# Changing a minibinder against a HicA family toxin

The target is a type II toxin-antitoxin system HicA family toxin from Calditrichota: MPESAVTRIPRIEHRKVLKAFRALGYSEDLNTPDITVLRQNAFPFRRITIPNNPAISTELIRLYLLDLKIDFEVFYNFLEAEKP

The starting binder has 94 residues: SFLELLEKAIDNPDDAKKHVDEILDKVVKEKGDELFAEFMLYIGDRTLNEPDISKKEKKGMISFLKELLKRVKNKGGDFSKAKKNAKIVIKRLQ

In silico complex, binder last:
């Protein structure tokens, strides 16, 4: 099975990742030079840690979405819907 | 796969500690200091998000991460990002 389709979307801009999670009900809990920690606004108040790199791998994002039980298509729609 | 090895390490860090060299050899083959560094943050979050995690379970994960840091020096290549993030996670687990 070729993996080329997955690797064609390897990274997502840091600011877009944060905006999408904010739209999904997360707020910044901690911001250091190295990481930004986001926390769910509602139960179970889970935290995720986003590295402060310019772009974040889709592999990391997929792992978080699986753990949080968020459909990747739902997350992706928030990426596409965000405008300045 | 590498993801399966990471999930097993989260579930049983004491057992994963016995196999740190095998885990690191797979990381070298699959490349990616940055991806490995991101997975260190993921391991930390999985551990910290566990609602009833004990001090003993945190200590087991810390011990596993410290063994990773000790052994990564012997693998060649540049793993500076993974080492930095492992140290961040160890600090947060403490």
């Amino acid at each position: 099975m070729p993996e080329s389709a997955v690797t064609r979307i390897p990274r997502i801009e840091h600011r877009k990742v944060l905006k999408a999670f904010r739209a999904l009900g997360y707020s910044e809990d901690l911001n250091t030079p190295d990481i930004t920690v986001l926390r769910q606004n509602a139960f179970p108040f889970r935290r995720i840690t986003i590295p402060n790199n310019p772009a974040i791998s889709t592999e990391l994002i997929r792992l978080y979405l699986l753990d949080l039980k968020i459909d990747f298509e739902v997350f992706y729609n928030f990426l596409e819907a965000e405008k300045p | 796969s590498f993801l399966e090895l990471l999930e097993k390490a989260i579930d049983n860090p004491d057992d994963a500690k016995k196999h740190v060299d095998e885990i690191l050899d797979k990381v070298v083959k699959e490349k990616g200091d940055e991806l490995f560094a991101e997975f260190m943050l993921y391991i930390g979050d999985r551990t910290l998000n566990e609602p009833d995690i004990s001090k003993k379970e945190k200590k087991g994960m810390i011990s596993f991460l410290k063994e990773l840091l000790k052994r990564v020096k012997n693998k060649g290549g540049d793993f500076s990002k993974a080492k930095k993030n492992a140290k961040i996670v160890i600090k947060r687990l403490q």

The site spans the target's strand residues I35, R47 to P51 and S57, and a helix bearing E59, L60, L63, Y64 and D67. Binder helix 3 lies across both, while helix 5 reaches target D34 and I35. Every structure and every effect on binding described here is computed, not measured.

## Step 1: K8R and R92M

Binder K8 has no steady target contact, while R92 hydrogen-bonds to target T49. After these changes, the binder likely binds tighter and becomes the incumbent, the design that later changes build on.

R8 stays out of contact and M92 only grazes the target, but binder D45 gains a salt bridge to target R47. Removing a nearby positive charge may help that pair form, though neither change is tested alone.

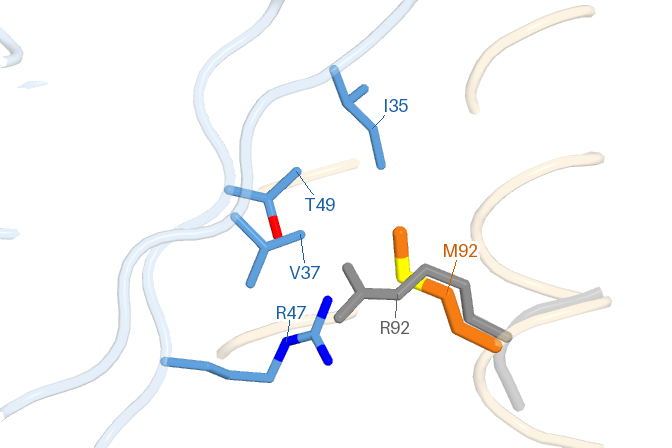
R92M near target I35, R47 and T49, with the old side chain gray, the new one orange and target residues blue. Each close-up shows one of several predicted models, with close polar atoms joined by dashes; some don't hold up in repeat predictions, and the text doesn't count them.

## Step 2: L41M, D45S and K84H

Binder L41 rests against target I35, T49 and P51. Binder D45 pairs with target R47 and hydrogen-bonds to T49 and Y64, and binder K84 pairs with target D34. Relative to the incumbent, the predicted interaction is much weaker, so the changes are dropped.

M41 loses target T49, S45 gives up the bonds to T49 and Y64, and H84 trades a salt bridge for a hydrogen bond. Any of these could contribute.

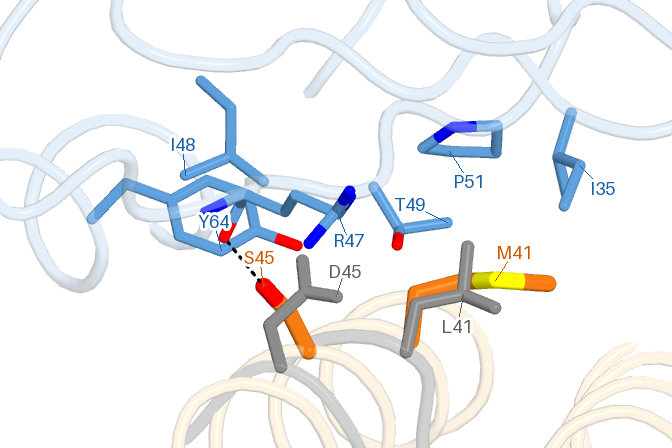
D45S and L41M beside target I35, R47, T49, P51 and Y64.

## Step 3: F39V, D45E and R46E

Binder F39 touches target L63, D45 links target R47, T49 and Y64, and binder R46 pairs with target D67. Following these changes, the modelled complex is far less stable, and the incumbent stays.

V39 falls out of contact, the longer E45 loses the bonds to target Y64 and the T49 backbone, and E46 puts an acid beside target D67. Repulsion probably compounds a poorer fit.

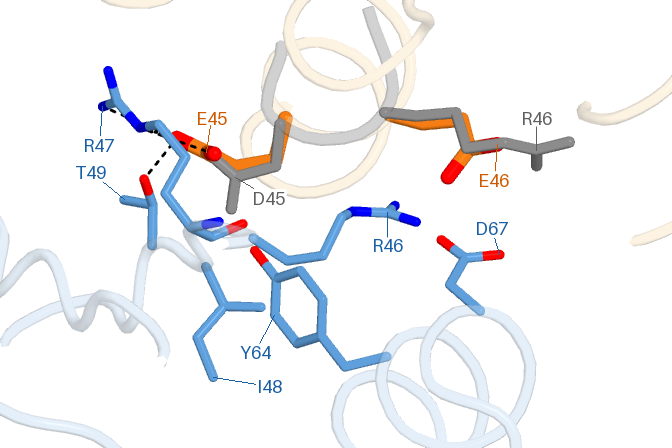
D45E and R46E with target R47, T49, Y64 and D67.

## Step 4: E34K, E38H and F39W

Binder E34 forms a salt bridge with target R11, E38 hydrogen-bonds to the side chain and backbone of target S57, and F39 meets target L63. With these changes, binding would probably be badly compromised, so they are discarded.

W39 still reaches target L63, but K34 has no steady partner and H38 keeps only target L60. Losing the two acids' polar contacts is the likely cost.

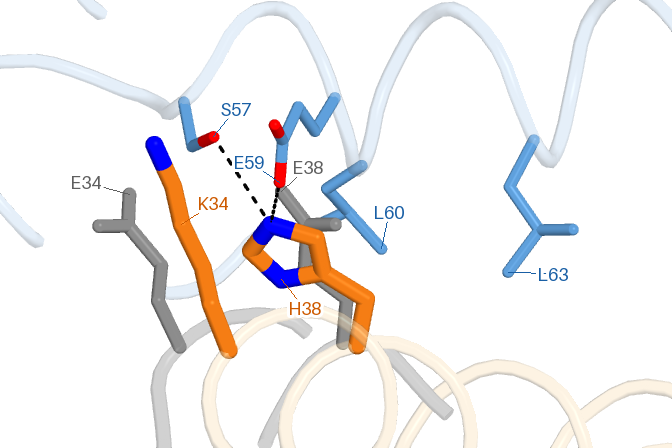
E38H and E34K near target S57, E59 and L60, with the old binder laid onto the new pose.

## Step 5: D15E, K31D and F39Y

Binder D15 has no lasting target contact, K31 pairs with target E59, and F39 lies against target L63. Predicted binding remains comparable, and the incumbent is retained.

Y39 keeps that packing, while neither E15 nor D31 engages the target. The K31 salt bridge seems dispensable.

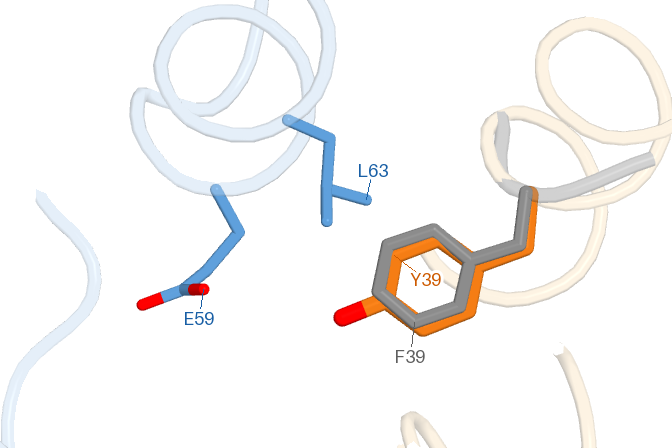
F39Y beside target E59 and L63.

## Step 6: E34G, E38I and Y42K

Binder E34 and E38 hold target R11 and S57. Binder Y42 sits against target L63 and Y64 and hydrogen-bonds to D67. After these changes, the binder likely binds far more loosely, so none is kept.

The variant cannot be placed reliably, leaving its contacts unknown. Removing two acids and an aromatic ring plausibly strips too much from helix 3.

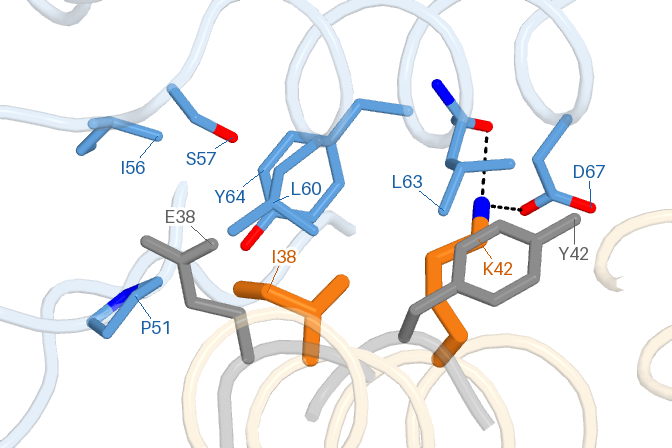
Y42K and E38I with target S57, L60, L63, Y64 and D67.

## Step 7: L41V and Y42N

Binder L41 covers target I35, T49 and P51, and Y42 covers target L63, Y64 and D67. These changes make the computed interaction much weaker than the incumbent's and are set aside.

V41 exchanges target I35 for L60, and N42 no longer reaches target D67. Both smaller side chains probably fill the site less well.

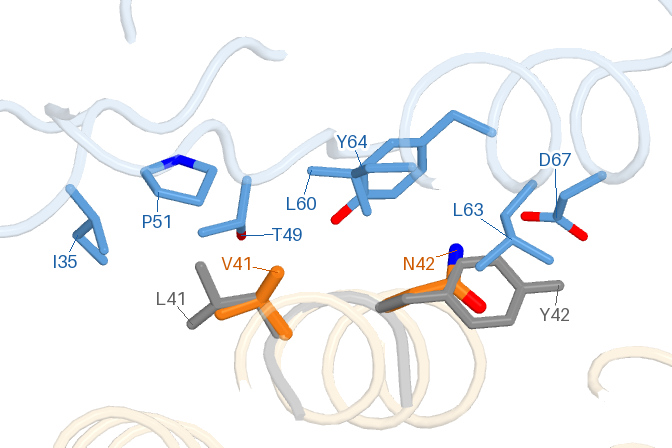
Y42N and L41V among target I35, P51, L60, L63, Y64 and D67.

## Step 8: R46Q and K84Y

Binder R46 and K84 form salt bridges with target D67 and D34, respectively. Following the changes, the complex is predicted to be less stable, so the incumbent stands.

Q46 and Y84 hydrogen-bond to the same acids, and binder Y42 loses target D67. Neutral donors seem not to replace the pair of positive charges fully.

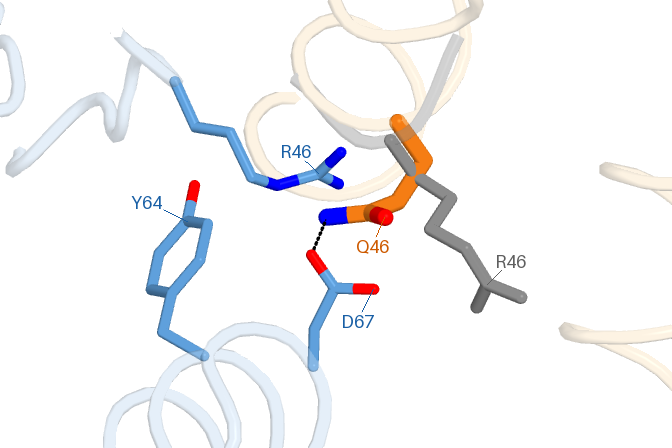
R46Q near target R46, Y64 and D67.

## Step 9: D45I and I88V

Binder D45 bonds to target R47, T49 and Y64, while I88 leans on target D34 and I35. If these changes were made, binding would probably suffer greatly, so neither is carried forward.

No trustworthy pose emerges. Isoleucine's side chain cannot hydrogen-bond, which makes position 45 a suspect, but I88V may contribute.

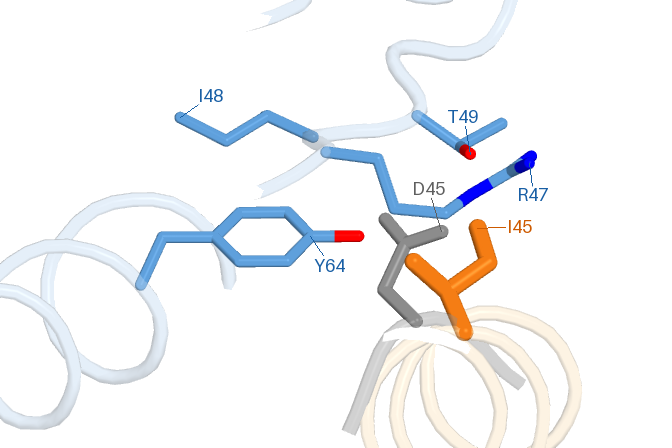
D45I by target R47, T49 and Y64, with the variant laid onto the earlier design's pose.

## Step 10: L35Q and F39L

Binder L35 touches target E59, and F39 touches target L63. Computed binding stays about level, and the incumbent remains.

Q35 and L39 only brush those partners, suggesting that this packing contributes little in the present design.

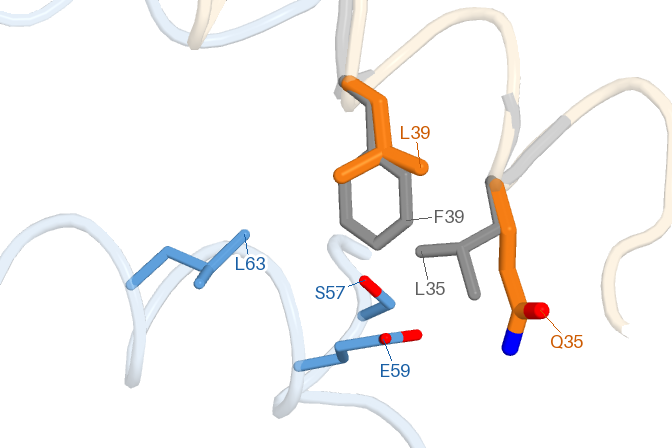
F39L and L35Q beside target S57, E59 and L63.

## Step 11: E38I, K84Y and I88V

Binder E38 bonds to target S57, while K84 and I88 both meet target D34. After these changes, the binder likely binds much more loosely, and they are rejected.

The pose is too uncertain to read contacts from. Every variant so far that replaces E38 fares much worse, pointing to its hydrogen bonds, although it never changes alone.

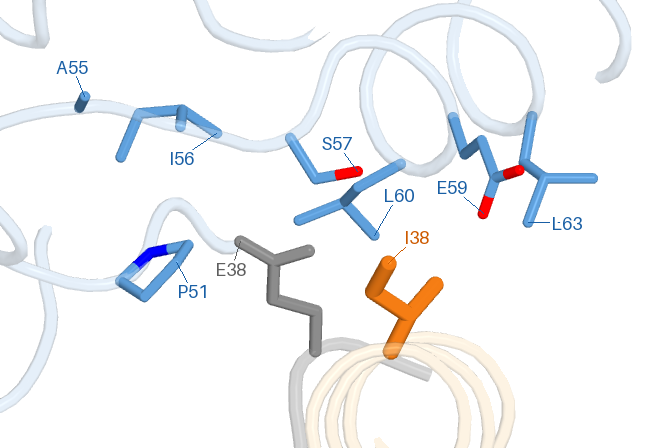
E38I with target I56, S57, E59 and L60.

## Step 12: K31D and D45S

Binder K31 pairs with target E59, and D45 pairs with target R47 while bonding to T49 and Y64. Relative to the incumbent, the predicted interaction is stronger, and both changes are carried forward.

D31 now touches target T7. S45 gives up the salt bridge but, unlike in step 2, keeps the hydrogen bonds to target T49 and Y64. A small hydroxyl appears sufficient here, depending on the changes around it.

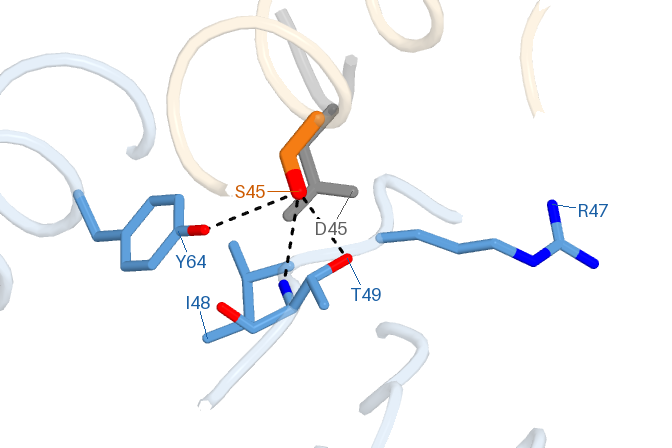
D45S beside target R47, I48, T49 and Y64.

## Step 13: K26I and S45D

Binder K26 has no steady target partner, and S45 bonds to target T49 and Y64. Following these changes, the modelled complex is less stable, so the incumbent stays.

I26 makes no lasting contact. D45 regains target R47, but binder R46 loses its salt bridge to target D67. This suggests serine suits the position better, though K26I could affect the binder's own fold.

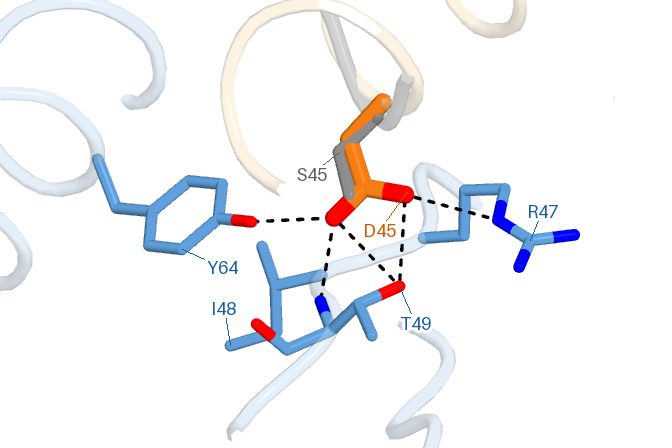
S45D beside target R47, I48, T49 and Y64.

## Step 14: F2L, V28P and D31H

Binder F2 and V28 lack steady target contacts, and D31 touches target T7. Predicted binding improves, making this the new incumbent.

L2 stays out of contact and H31 keeps target T7. P28 nestles against target M1, E3 and V6, while binder K29 and E30 gain backbone hydrogen bonds to target E3. Proline may stiffen the loop in a shape that fits the target's N-terminus, though its effect is not isolated.

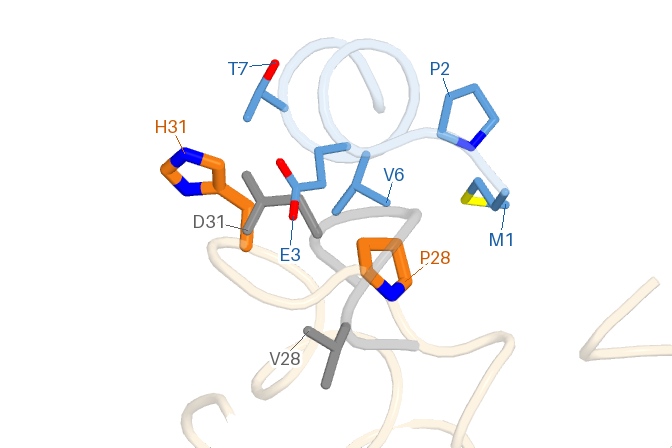
D31H and V28P with target M1, E3, V6 and T7.

## Step 15: E34N and L35Y

Binder E34 pairs with target R11, and L35 now lies against target M1, V6 and I9. With these changes, binding would probably be severely compromised, so they are dropped.

N34 scarcely reaches target R11, Y35 rests on target E59 instead, and the binder loop loses its bonds to target E3. The lost salt bridge and disturbed N-terminal packing are both plausible causes.

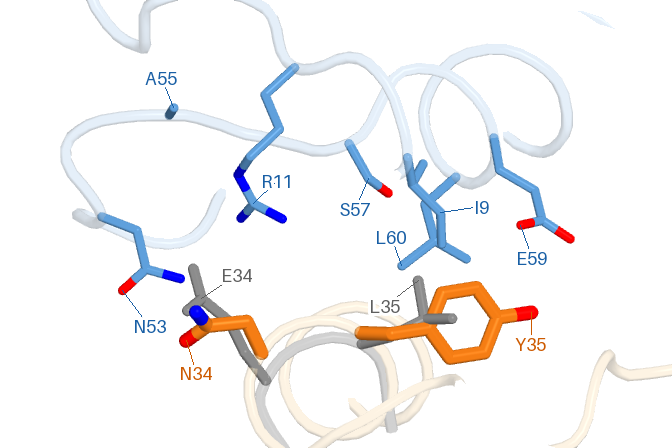
L35Y and E34N near target I9, R11, S57 and E59.

## Step 16: K29R and L41D

Binder K29 makes a backbone hydrogen bond to target E3, and L41 covers target I35, T49 and P51. Predicted binding deteriorates sharply, and the incumbent is kept.

There is no dependable pose to inspect. Pressing a carboxylate onto a largely nonpolar patch is the likelier problem, since K29R is conservative.

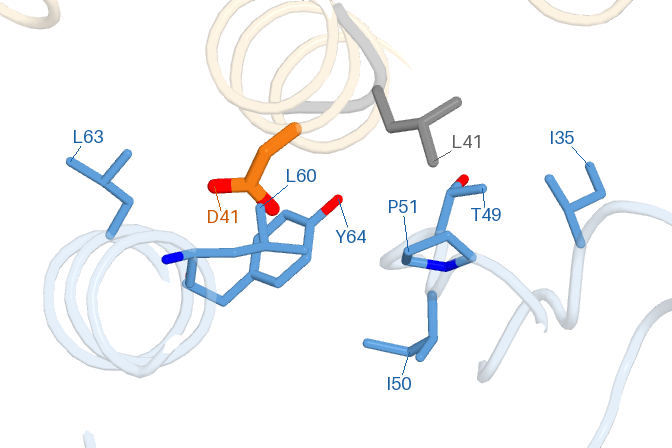
L41D by target I35, T49 and P51, with the variant laid onto the earlier design's pose.

## What the target wants

The best design comes from step 14 and is predicted to bind far better than the start. It carries F2L, K8R, V28P, K31H, D45S and R92M: SLLELLERAIDNPDDAKKHVDEILDKVPKEHGDELFAEFMLYIGSRTLNEPDISKKEKKGMISFLKELLKRVKNKGGDFSKAKKNAKIVIKMLQ

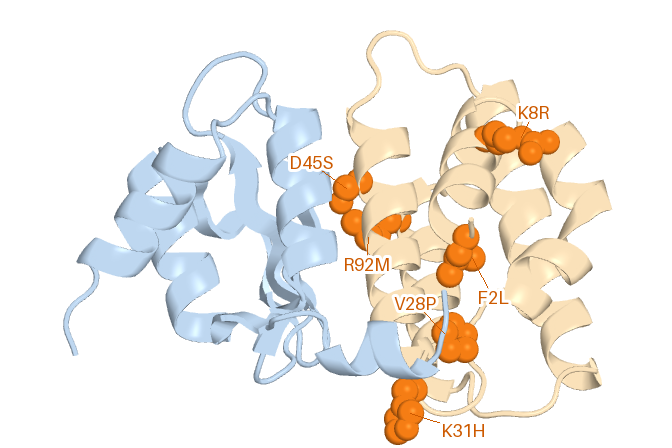
The final complex, with the target pale blue, the binder pale orange and side chains that differ from the start as orange spheres.

Because changes came in groups, preferences at single positions are inferences. The predictions favor an interface carried by binder helix 3: acids at 34 and 38 for target R11 and S57, leucine at 41 for target I35 and P51, and tyrosine at 42 against target L63 and Y64. Position 45 does best with a short hydrogen-bonding side chain, here serine, for target T49 and Y64.

Around that core, they favor positive charges at binder 46 and 84 for target D67 and D34, and proline at 28 with leucine at 35 against the target's N-terminus. Binder position 39 appears to tolerate tyrosine or leucine. They disfavor removing the acids at 34 and 38, shrinking or charging 41 and 42, putting a longer or nonpolar side chain at 45, and facing target D67 with another acid.